Designing a minibinder against a Sphingobium DUF192 protein

An exposed β-strand poses a double chemical problem. Its backbone needs hydrogen-bond partners in the right register, while the aromatic and charged side chains around it each need a suitable neighbour. Such a site is offered here to a 64-residue minibinder by a DUF192 domain-containing protein from Sphingobium. Every structure that follows, like every gain, loss or neutral effect, is a computational estimate rather than a measurement.

The target sequence is: MKRKSWLWTASLALLIAASGCRGDAPAAPAARDDGPDAAPTTREGEVQLRITTASGDIRRFQVELAVDDASQQRGLMERTHLDPDAGMLFPYPYPVAASFWMKNTPLPLDLIFIRPDGTIAAILPGEPNDLTPLSAGEAVSGVLEVNRGRAEALGVAPSDKVSWGNCDEAPPAANAWRADRFCPGEAE

The starting binder is: QDRVEVRIEELEDDRYEATVTVTDEDGNPVEFDVEWEDNYVEFEFDVVNEDGNRFEGPAVIPPA

This is the structural model for those sequences.
Amino acid sequence: MKRKSWLWTASLALLIAASGCRGDAPAAPAARDDGPDAAPTTREGEVQLRITTASGDIRRFQVELAVDDASQQRGLMERTHLDPDAGMLFPYPYPVAASFWMKNTPLPLDLIFIRPDGTIAAILPGEPNDLTPLSAGEAVSGVLEVNRGRAEALGVAPSDKVSWGNCDEAPPAANAWRADRFCPGEAE
Amino acid sequence: QDRVEVRIEELEDDRYEATVTVTDEDGNPVEFDVEWEDNYVEFEFDVVNEDGNRFEGPAVIPPA
Repeated sequence: MKRKSWLWTASLALLIAASGCRGDAPAAPAARDDGPDAAPTTREGEVQLRITTASGDIRRFQVELAVDDASQQRGLMERTHLDPDAGMLFPYPYPVAASFWMKNTPLPLDLIFIRPDGTIAAILPGEPNDLTPLSAGEAVSGVLEVNRGRAEALGVAPSDKVSWGNCDEAPPAANAWRADRFCPGEAE
Repeated sequence: QDRVEVRIEELEDDRYEATVTVTDEDGNPVEFDVEWEDNYVEFEFDVVNEDGNRFEGPAVIPPA
């Protein structure tokens, strides 16, 4: 049936017997925070972005925000490495026709164009240092850049749904735009 | 739904010209140029083609 979750639980209980040496220091449940799903140690200038695939799987990225003029002008220029779930998000306060280029960008990228309703409009490959413009051909509310091939590896495709930031919070009282929060489908 | 296509040409070190083509759902186009000196330009366009079709919107050309 469903949802078992039960077993391990029971199974995990059986593992306790092997912990005879009690350095198990239960205070170390904090150790569970060291799991592979643990958030990065720094959150300044970054946000969690989530993509829900057609099968309902949720893919999570920890991305830098390009929100000021300097970061928008630099993007990922000269960068040679991104961790597998890292990236850069270019959010916009209103839909824009965005046309990206790979000037001075040696890192191969997937560029993911995000509609105002949160669906992915296009996923385009960015070739290192290529000035050929890349666009979705329609207005977008954000563009996500990740390592080339990550979208395919994770089964991310056009029409998948994107959100970022804390969507469990109540909407901002002033209805002001925030670069660090995009929660499509909220009533505001 | 309008389509926006951009072609970029470098004029000299760090100066660029984009030829922007906007095409409406019926295939009517308008074309205009934008010049800039940095890695990023944000502009608004509001143009009318020879047939009287109006095209407008904000646009950006950021680097990756």

At the outset, the binder's fifth strand and tail, Pro58 to Ala64, run alongside target residues Ala97 to Trp101 and pair with their backbone. Binder Ile8, Tyr16 and Trp36 gather around target Trp101, while binder Asp14 and Asn39 engage target Lys103. This design is the first running best, and each new design is made from the running best and compared with it.

The first design carries p.Ile8Met, and its predicted binding is weaker than that of the running best. Methionine lies against target Trp101 and Pro133 in the binder's first strand, just as isoleucine does, but a hydrogen bond from binder Glu42 to target Tyr94 disappears. A flexible chain may fill this spot less snugly than a branched one. Ile8 stays.

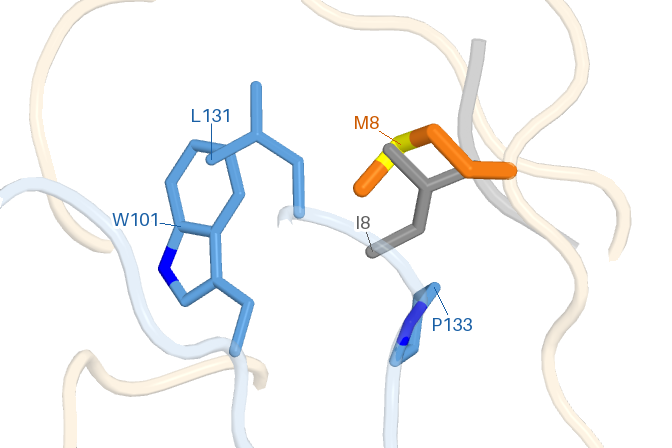
The site of p.Ile8Met, with the old side chain in gray, the new one in orange, and target Trp101, Leu131 and Pro133 in blue. Here and below, any dashes link polar atoms that lie close in one sampled model; some don't hold up in repeat predictions, and the text doesn't count them.

With p.Ile61Gly and p.Ala64Thr together, the computed outcome is strongly negative for binding. In the running best, binder Ile61 rests on target Ser99, and Ala64 bonds to the backbone of target Leu76 and Trp101. The variant cannot be placed reliably on the target. Glycine may loosen the pairing strand, or threonine may crowd its end, and both are dropped.

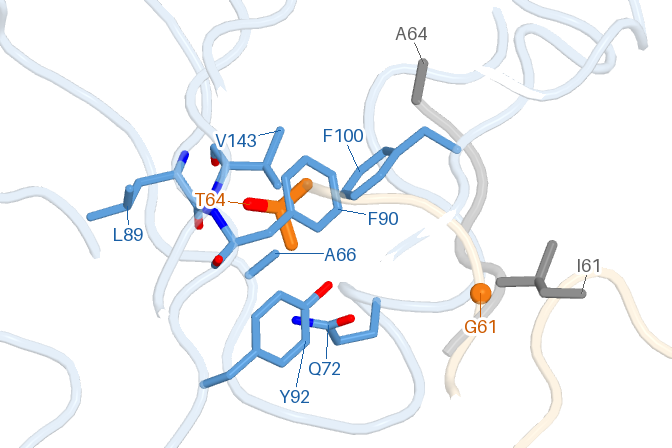
The p.Ile61Gly and p.Ala64Thr variant laid onto the earlier pose, with target Gln72, Phe90, Tyr92 and Phe100.

If the binder is given p.Glu25Pro and p.Glu42Tyr, it will likely bind the target better. Position 25 lies in a loop clear of the target, and position 42, in the fourth strand, gives up its hydrogen bond to target Tyr94 without finding a steady replacement. As the binder shifts, its Arg3 meets target Gly137 and its Ala59 leaves target Ala97. These contacts do not readily explain the gain. Both mutations enter the running best.

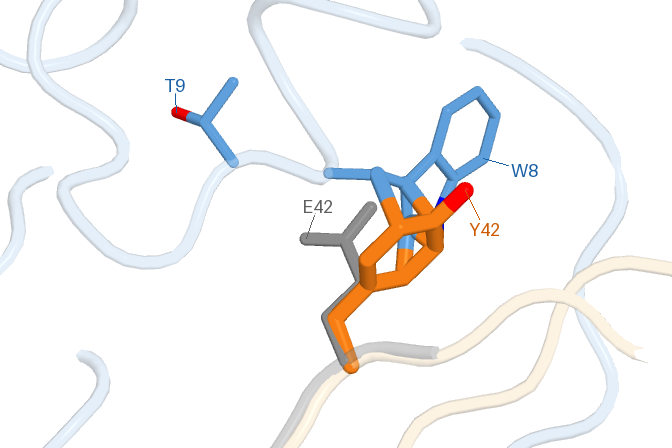
The site of p.Glu42Tyr, with target Trp8 and Thr9.

The binder with p.Ile8Tyr and p.Pro58Trp should bind much less avidly than the running best. Tyr8 keeps the contacts with target Trp101 and Pro133, and Trp58 keeps the backbone bond to target Ala97 while reaching target Tyr94 as well as Val96. However, binder Val6 loses target Pro133, binder Asn39 loses its bond to target Trp101, and binder Pro63 leaves target Arg74. The added bulk may lever the binder out of position, though neither mutation can be singled out. Neither is kept.

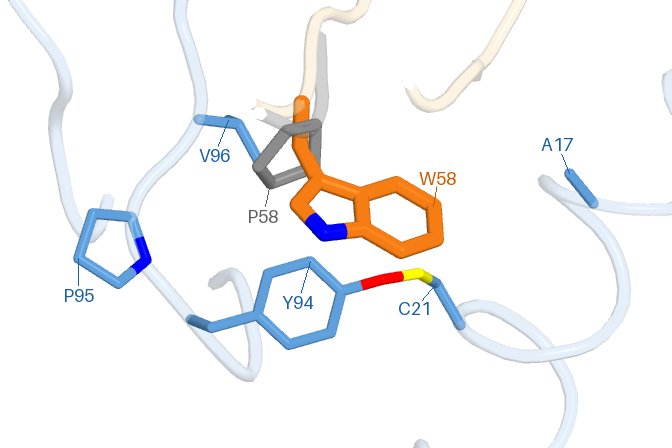
The site of p.Pro58Trp, with target Tyr94, Pro95 and Val96.

Modeling suggests that, with p.Arg7Leu and p.Pro63Val, the binder loses much of its affinity. Position 7 only grazes target Pro133 in either form. Pro63 nestles against target Gln72, Gln73, Arg74 and Met77. Valine stays in this area, adding a backbone bond to target Gln72 and contact with target Trp101, but binder Asn39 loses target Met77. Proline's rigidity may matter more than the new contacts, although the change at position 7 could also contribute. The pair is discarded.

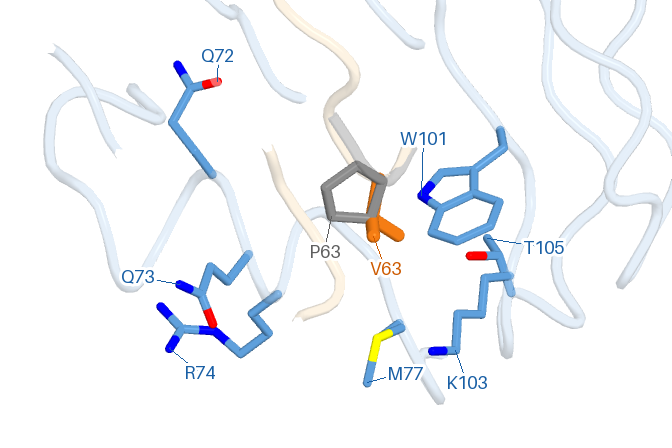
The site of p.Pro63Val, with target Gln72, Gln73, Arg74, Met77 and Trp101.

For p.Asp38Trp, the prediction is weakened binding. Binder Asp38 sits in a loop at the fringe of target Gln73, Trp101 and Lys103. Trp38 makes a backbone hydrogen bond to target Lys103, but its large ring finds no steady partner. The loop may simply accommodate such bulk poorly, and the running best stands.

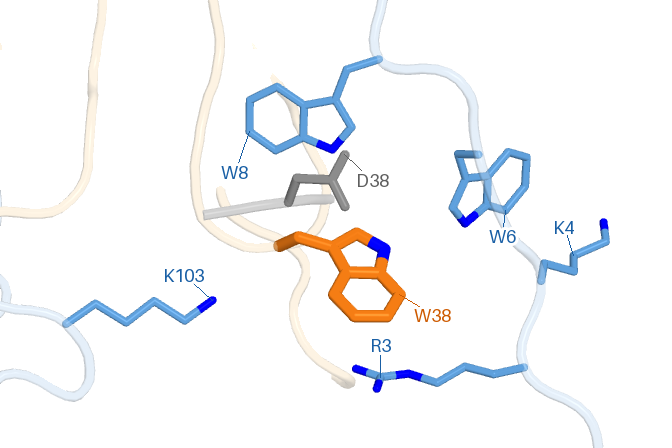
The site of p.Asp38Trp, with target Lys4, Trp6, Trp8 and Lys103.

Computed against the running best, p.Pro62Ser is strongly positive for binding. Pro62 lies against target Phe100 and bonds to the backbone of target Trp101. Serine preserves both interactions and adds a backbone hydrogen bond to target Ser99. Proline has no amide hydrogen to donate, so the likely explanation is that serine completes the strand pairing with a side chain small enough to fit. This design becomes the running best.

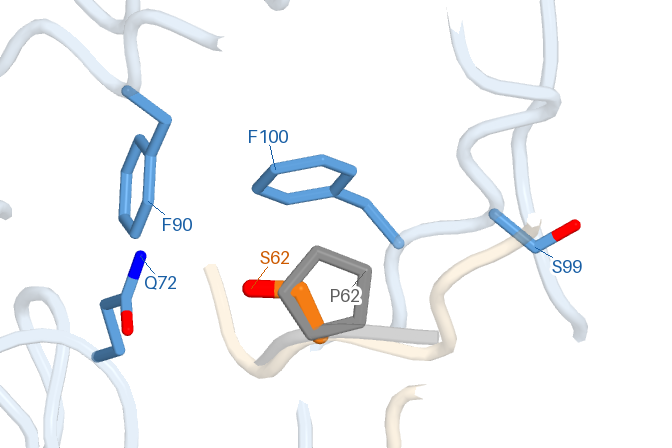
The site of p.Pro62Ser, with target Gln72, Phe90, Ser99 and Phe100.

Given p.Ile8Tyr and p.Ser62Trp, the binder will likely bind far worse. No dependable complex emerges, so the contacts of binder Ile8 with target Trp101 and Pro133, and of binder Ser62 with the target strand, have no counterparts to inspect. Tryptophan may be too large for the space beside target Phe100, but Tyr8 also appears in an earlier large setback. Both are rejected.

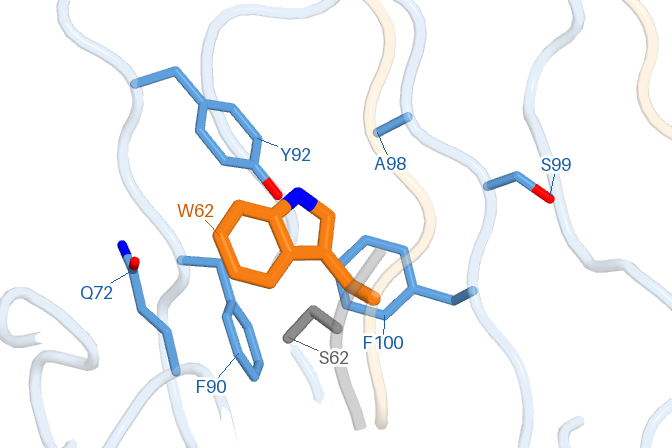
The site of p.Ser62Trp, with target Gln72, Phe90, Tyr92 and Phe100.

A binder bearing p.Val34Arg and p.Ser62Gly is expected to bind far less avidly than the running best. Again its position on the target is uncertain. Glycine could in principle make serine's backbone bonds to target Ser99 and Trp101, but it may leave the strand too flexible. Alternatively, a charge replacing Val34, a third-strand residue with no lasting target contact, may upset the binder's fold. Val34 and Ser62 remain.

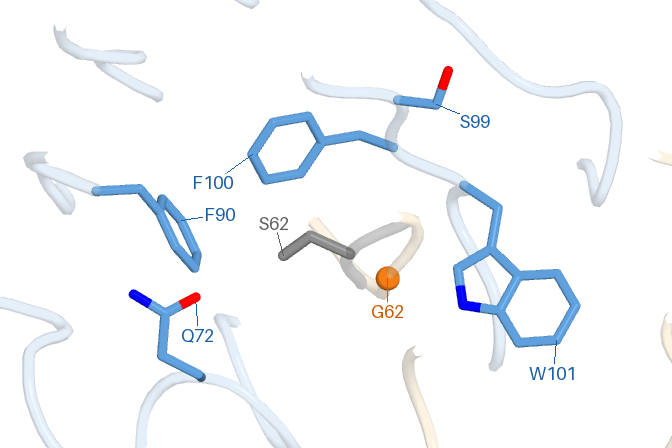
The site of p.Ser62Gly, with target Gln72, Ser99, Phe100 and Trp101.

With p.Arg3Lys and p.Asp38Asn, the modelled binder retains about the same affinity. Arg3 brushes target Ala136 and Gly137, and lysine brushes only the latter. Binder residue 38 now bonds to target Lys103 through its backbone, which asparagine does as readily as aspartate. These conservative exchanges appear to be tolerated, but they are not carried forward.

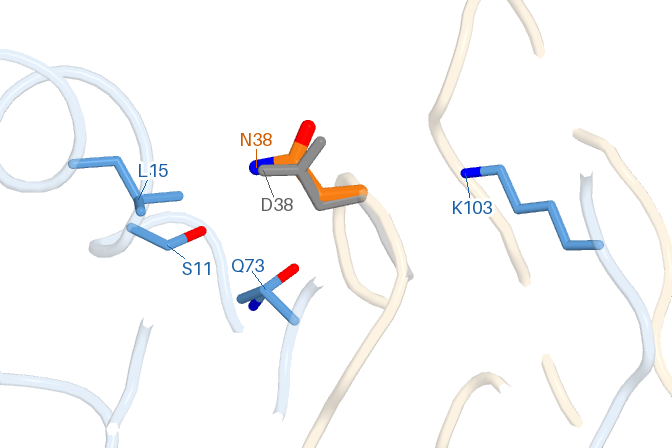
The site of p.Asp38Asn, with target Ser11, Leu15, Gln73 and Lys103.

The pair p.Asp38Gly and p.Asn39Asp is predicted to improve binding. Gly38 maintains the backbone bond to target Lys103. Asp39 gives up asparagine's bonds to target Gln73, but keeps its contacts with target Met77 and Trp101 and turns the hydrogen bond with target Lys103 into a salt bridge. Farther away, binder Gln1 and Arg3 settle against the target loop from Ala136 to Glu138. Charge pairing is a plausible source of the gain, though glycine may also help the binder's loop turn. Both mutations join the running best.

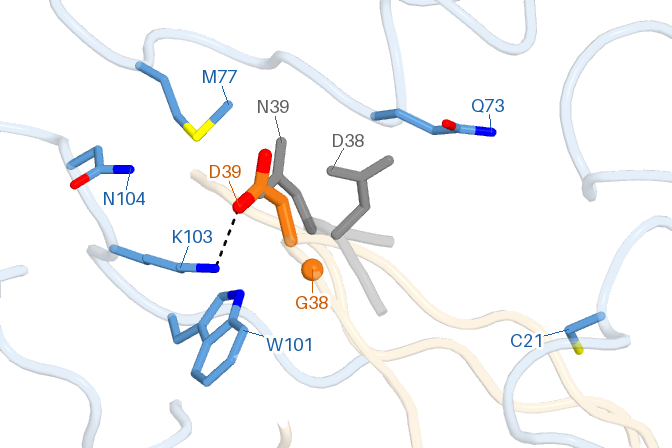
The sites of p.Asp38Gly and p.Asn39Asp, with target Gln73, Met77, Trp101 and Lys103.

The computed effect of p.Glu44Phe on binding is essentially flat. Glu44, in the binder's fourth strand, only skims target Tyr94, and phenylalanine makes no persistent contact. An aromatic ring presumably adds little without a surface to lie on. Glu44 is retained.

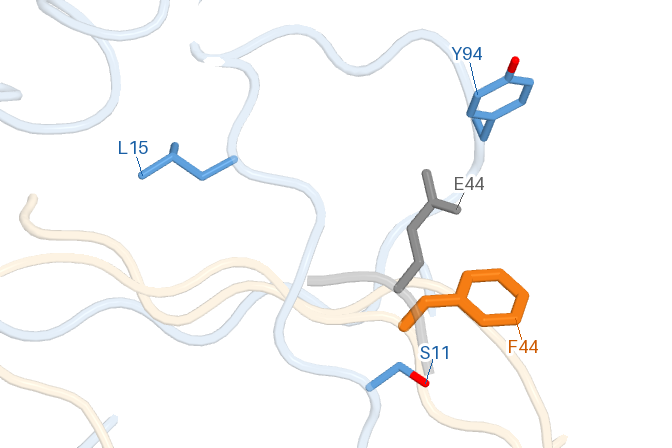
The site of p.Glu44Phe, with target Ser11, Leu15 and Tyr94.

If p.Asp39Leu is introduced, the binder will probably bind much worse. Leucine still touches target Met77 and Lys103 and keeps the backbone bond to target Trp101, but it cannot form a salt bridge. Binder Asp14 also loses its bridge to target Lys103, and binder Arg3 its bonds to target Ala136 and Glu138. Because this mutation stands alone, it argues that position 39 needs a polar partner for the lysine, such as asparagine or aspartate. Asp39 stays.

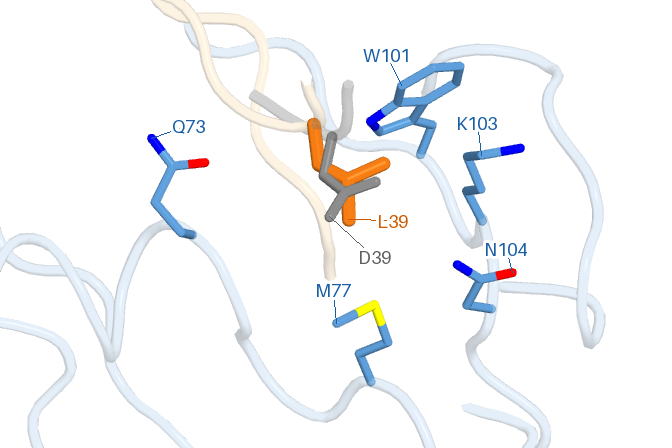
The site of p.Asp39Leu, with target Met77, Trp101, Lys103 and Asn104.

The binder with p.Ala59Lys should bind less avidly than the running best. Ala59, in the pairing strand, makes only glancing contact with target Val96 and Ala97. Lysine lies along target Ala97 and hydrogen bonds to its backbone and to target Ser99, while binder Val6 loses its contact with that serine. The long chain may displace useful packing, at a cost the new bonds do not repay. The mutation is set aside.

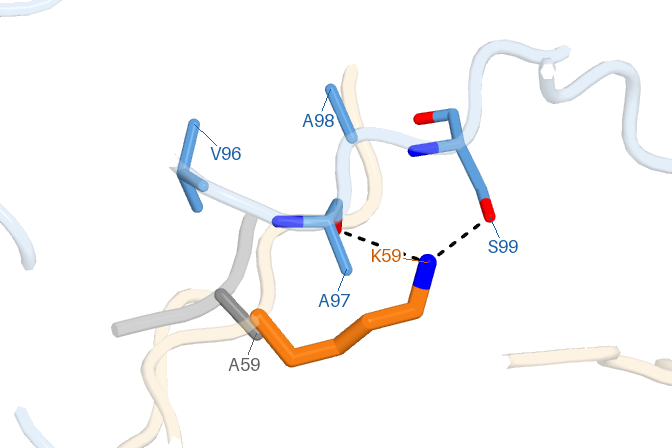
The site of p.Ala59Lys, with target Val96, Ala97, Ala98 and Ser99.

Modeling indicates that p.Val47Ala costs the binder affinity. Val47, in the fourth strand, touches target Leu12, which alanine no longer reaches. The binder also loses the contact of its Gln1 with target Glu138 and a hydrogen bond that its Tyr42 by now makes to target Tyr94. Valine may contribute both hydrophobic contact and strand stability, and it is kept.

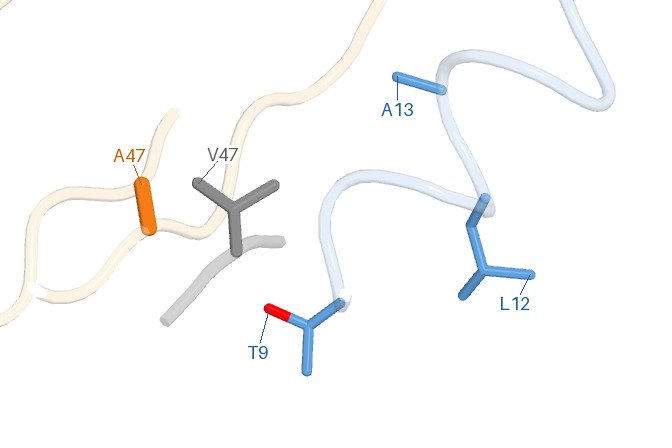
The site of p.Val47Ala, with target Thr9, Leu12 and Ala13.

For p.Pro29Val, predicted binding is about unchanged. Neither residue, in the binder's third strand, holds a contact with the target, which probably explains the indifference. The running best keeps Pro29.

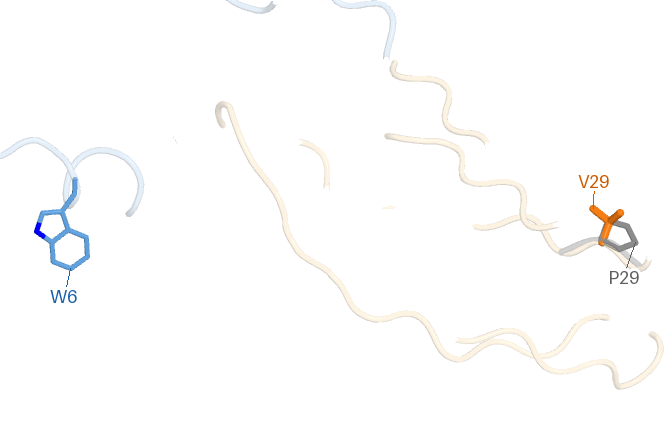
The site of p.Pro29Val, with target Trp6.

Computed against the running best, p.Tyr40Lys with p.Ser62Met is strongly negative for binding. Lys40 keeps tyrosine's contacts with target Gln72 and Gln73, adding a hydrogen bond to the former and a salt bridge with target Asp69. Met62 preserves the strand pairing and reaches target Phe90 and Tyr92, but lacks the hydrogen bond that serine's side chain makes here to the backbone of target Gln72. Binder Gln1 and Arg3 lose target Glu138, and binder Asp39 no longer presses against target Lys103. The new contacts may come at the expense of overall fit, though the two effects cannot be separated. Neither mutation is adopted.

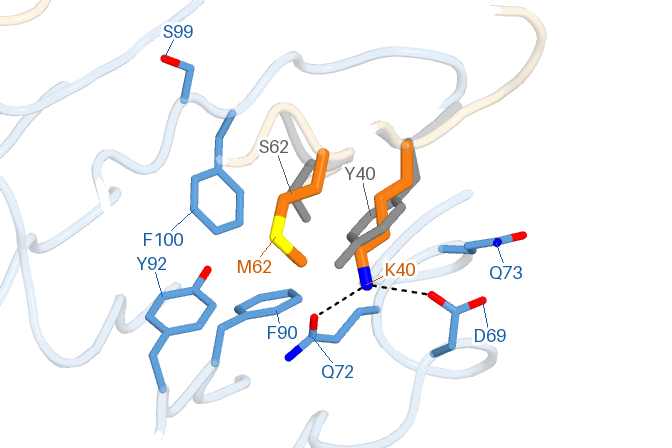
The sites of p.Tyr40Lys and p.Ser62Met, with target Asp69, Gln72, Phe90, Tyr92 and Phe100.

The best design overall combines p.Glu25Pro, p.Asp38Gly, p.Asn39Asp, p.Glu42Tyr and p.Pro62Ser. It is predicted to bind far better than the starting binder, and its interface is modelled with confidence.

Its sequence is: QDRVEVRIEELEDDRYEATVTVTDPDGNPVEFDVEWEGDYVYFEFDVVNEDGNRFEGPAVISPA

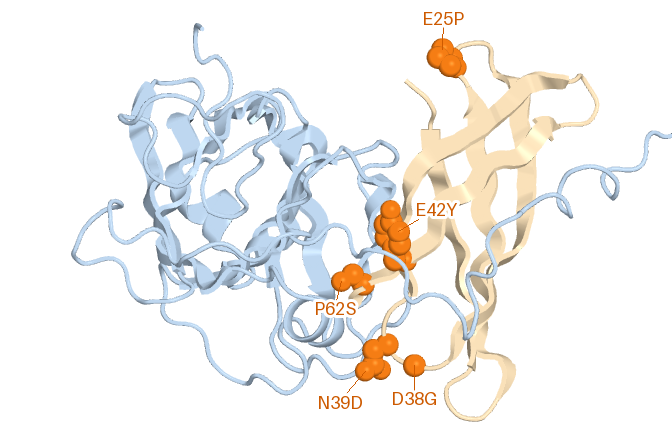
The final complex, with the target in pale blue, the binder in pale orange, and side chains that differ from the start as orange spheres.

For this target, the predictions favor a strand that pairs with target Ala97, Ser99 and Trp101 through binder positions 58, 60, 62 and 64. Position 62 does best with serine, which is small, polar and able to donate a backbone hydrogen bond. Around that strand they favor hydrophobic cover for target Trp101 from binder Ile8, Tyr16 and Trp36, and acidic partners for target Lys103 at binder positions 14 and 39. At the margins, the preferred design has a small residue at 59, valine at 47 against target Leu12, and Arg3 beside target Glu138, while positions 29 and 44 tolerate the changes tried.

The predictions disfavor leucine at binder position 39, tryptophan at 38, methionine at 8 and lysine at 59. Large residues at 58 or 62, glycine at 61 or 62, and replacement of Tyr40 or Pro63 also warrant caution, although each is tested only alongside another mutation. Added contacts are worth little in these models when they disturb the ones already in place.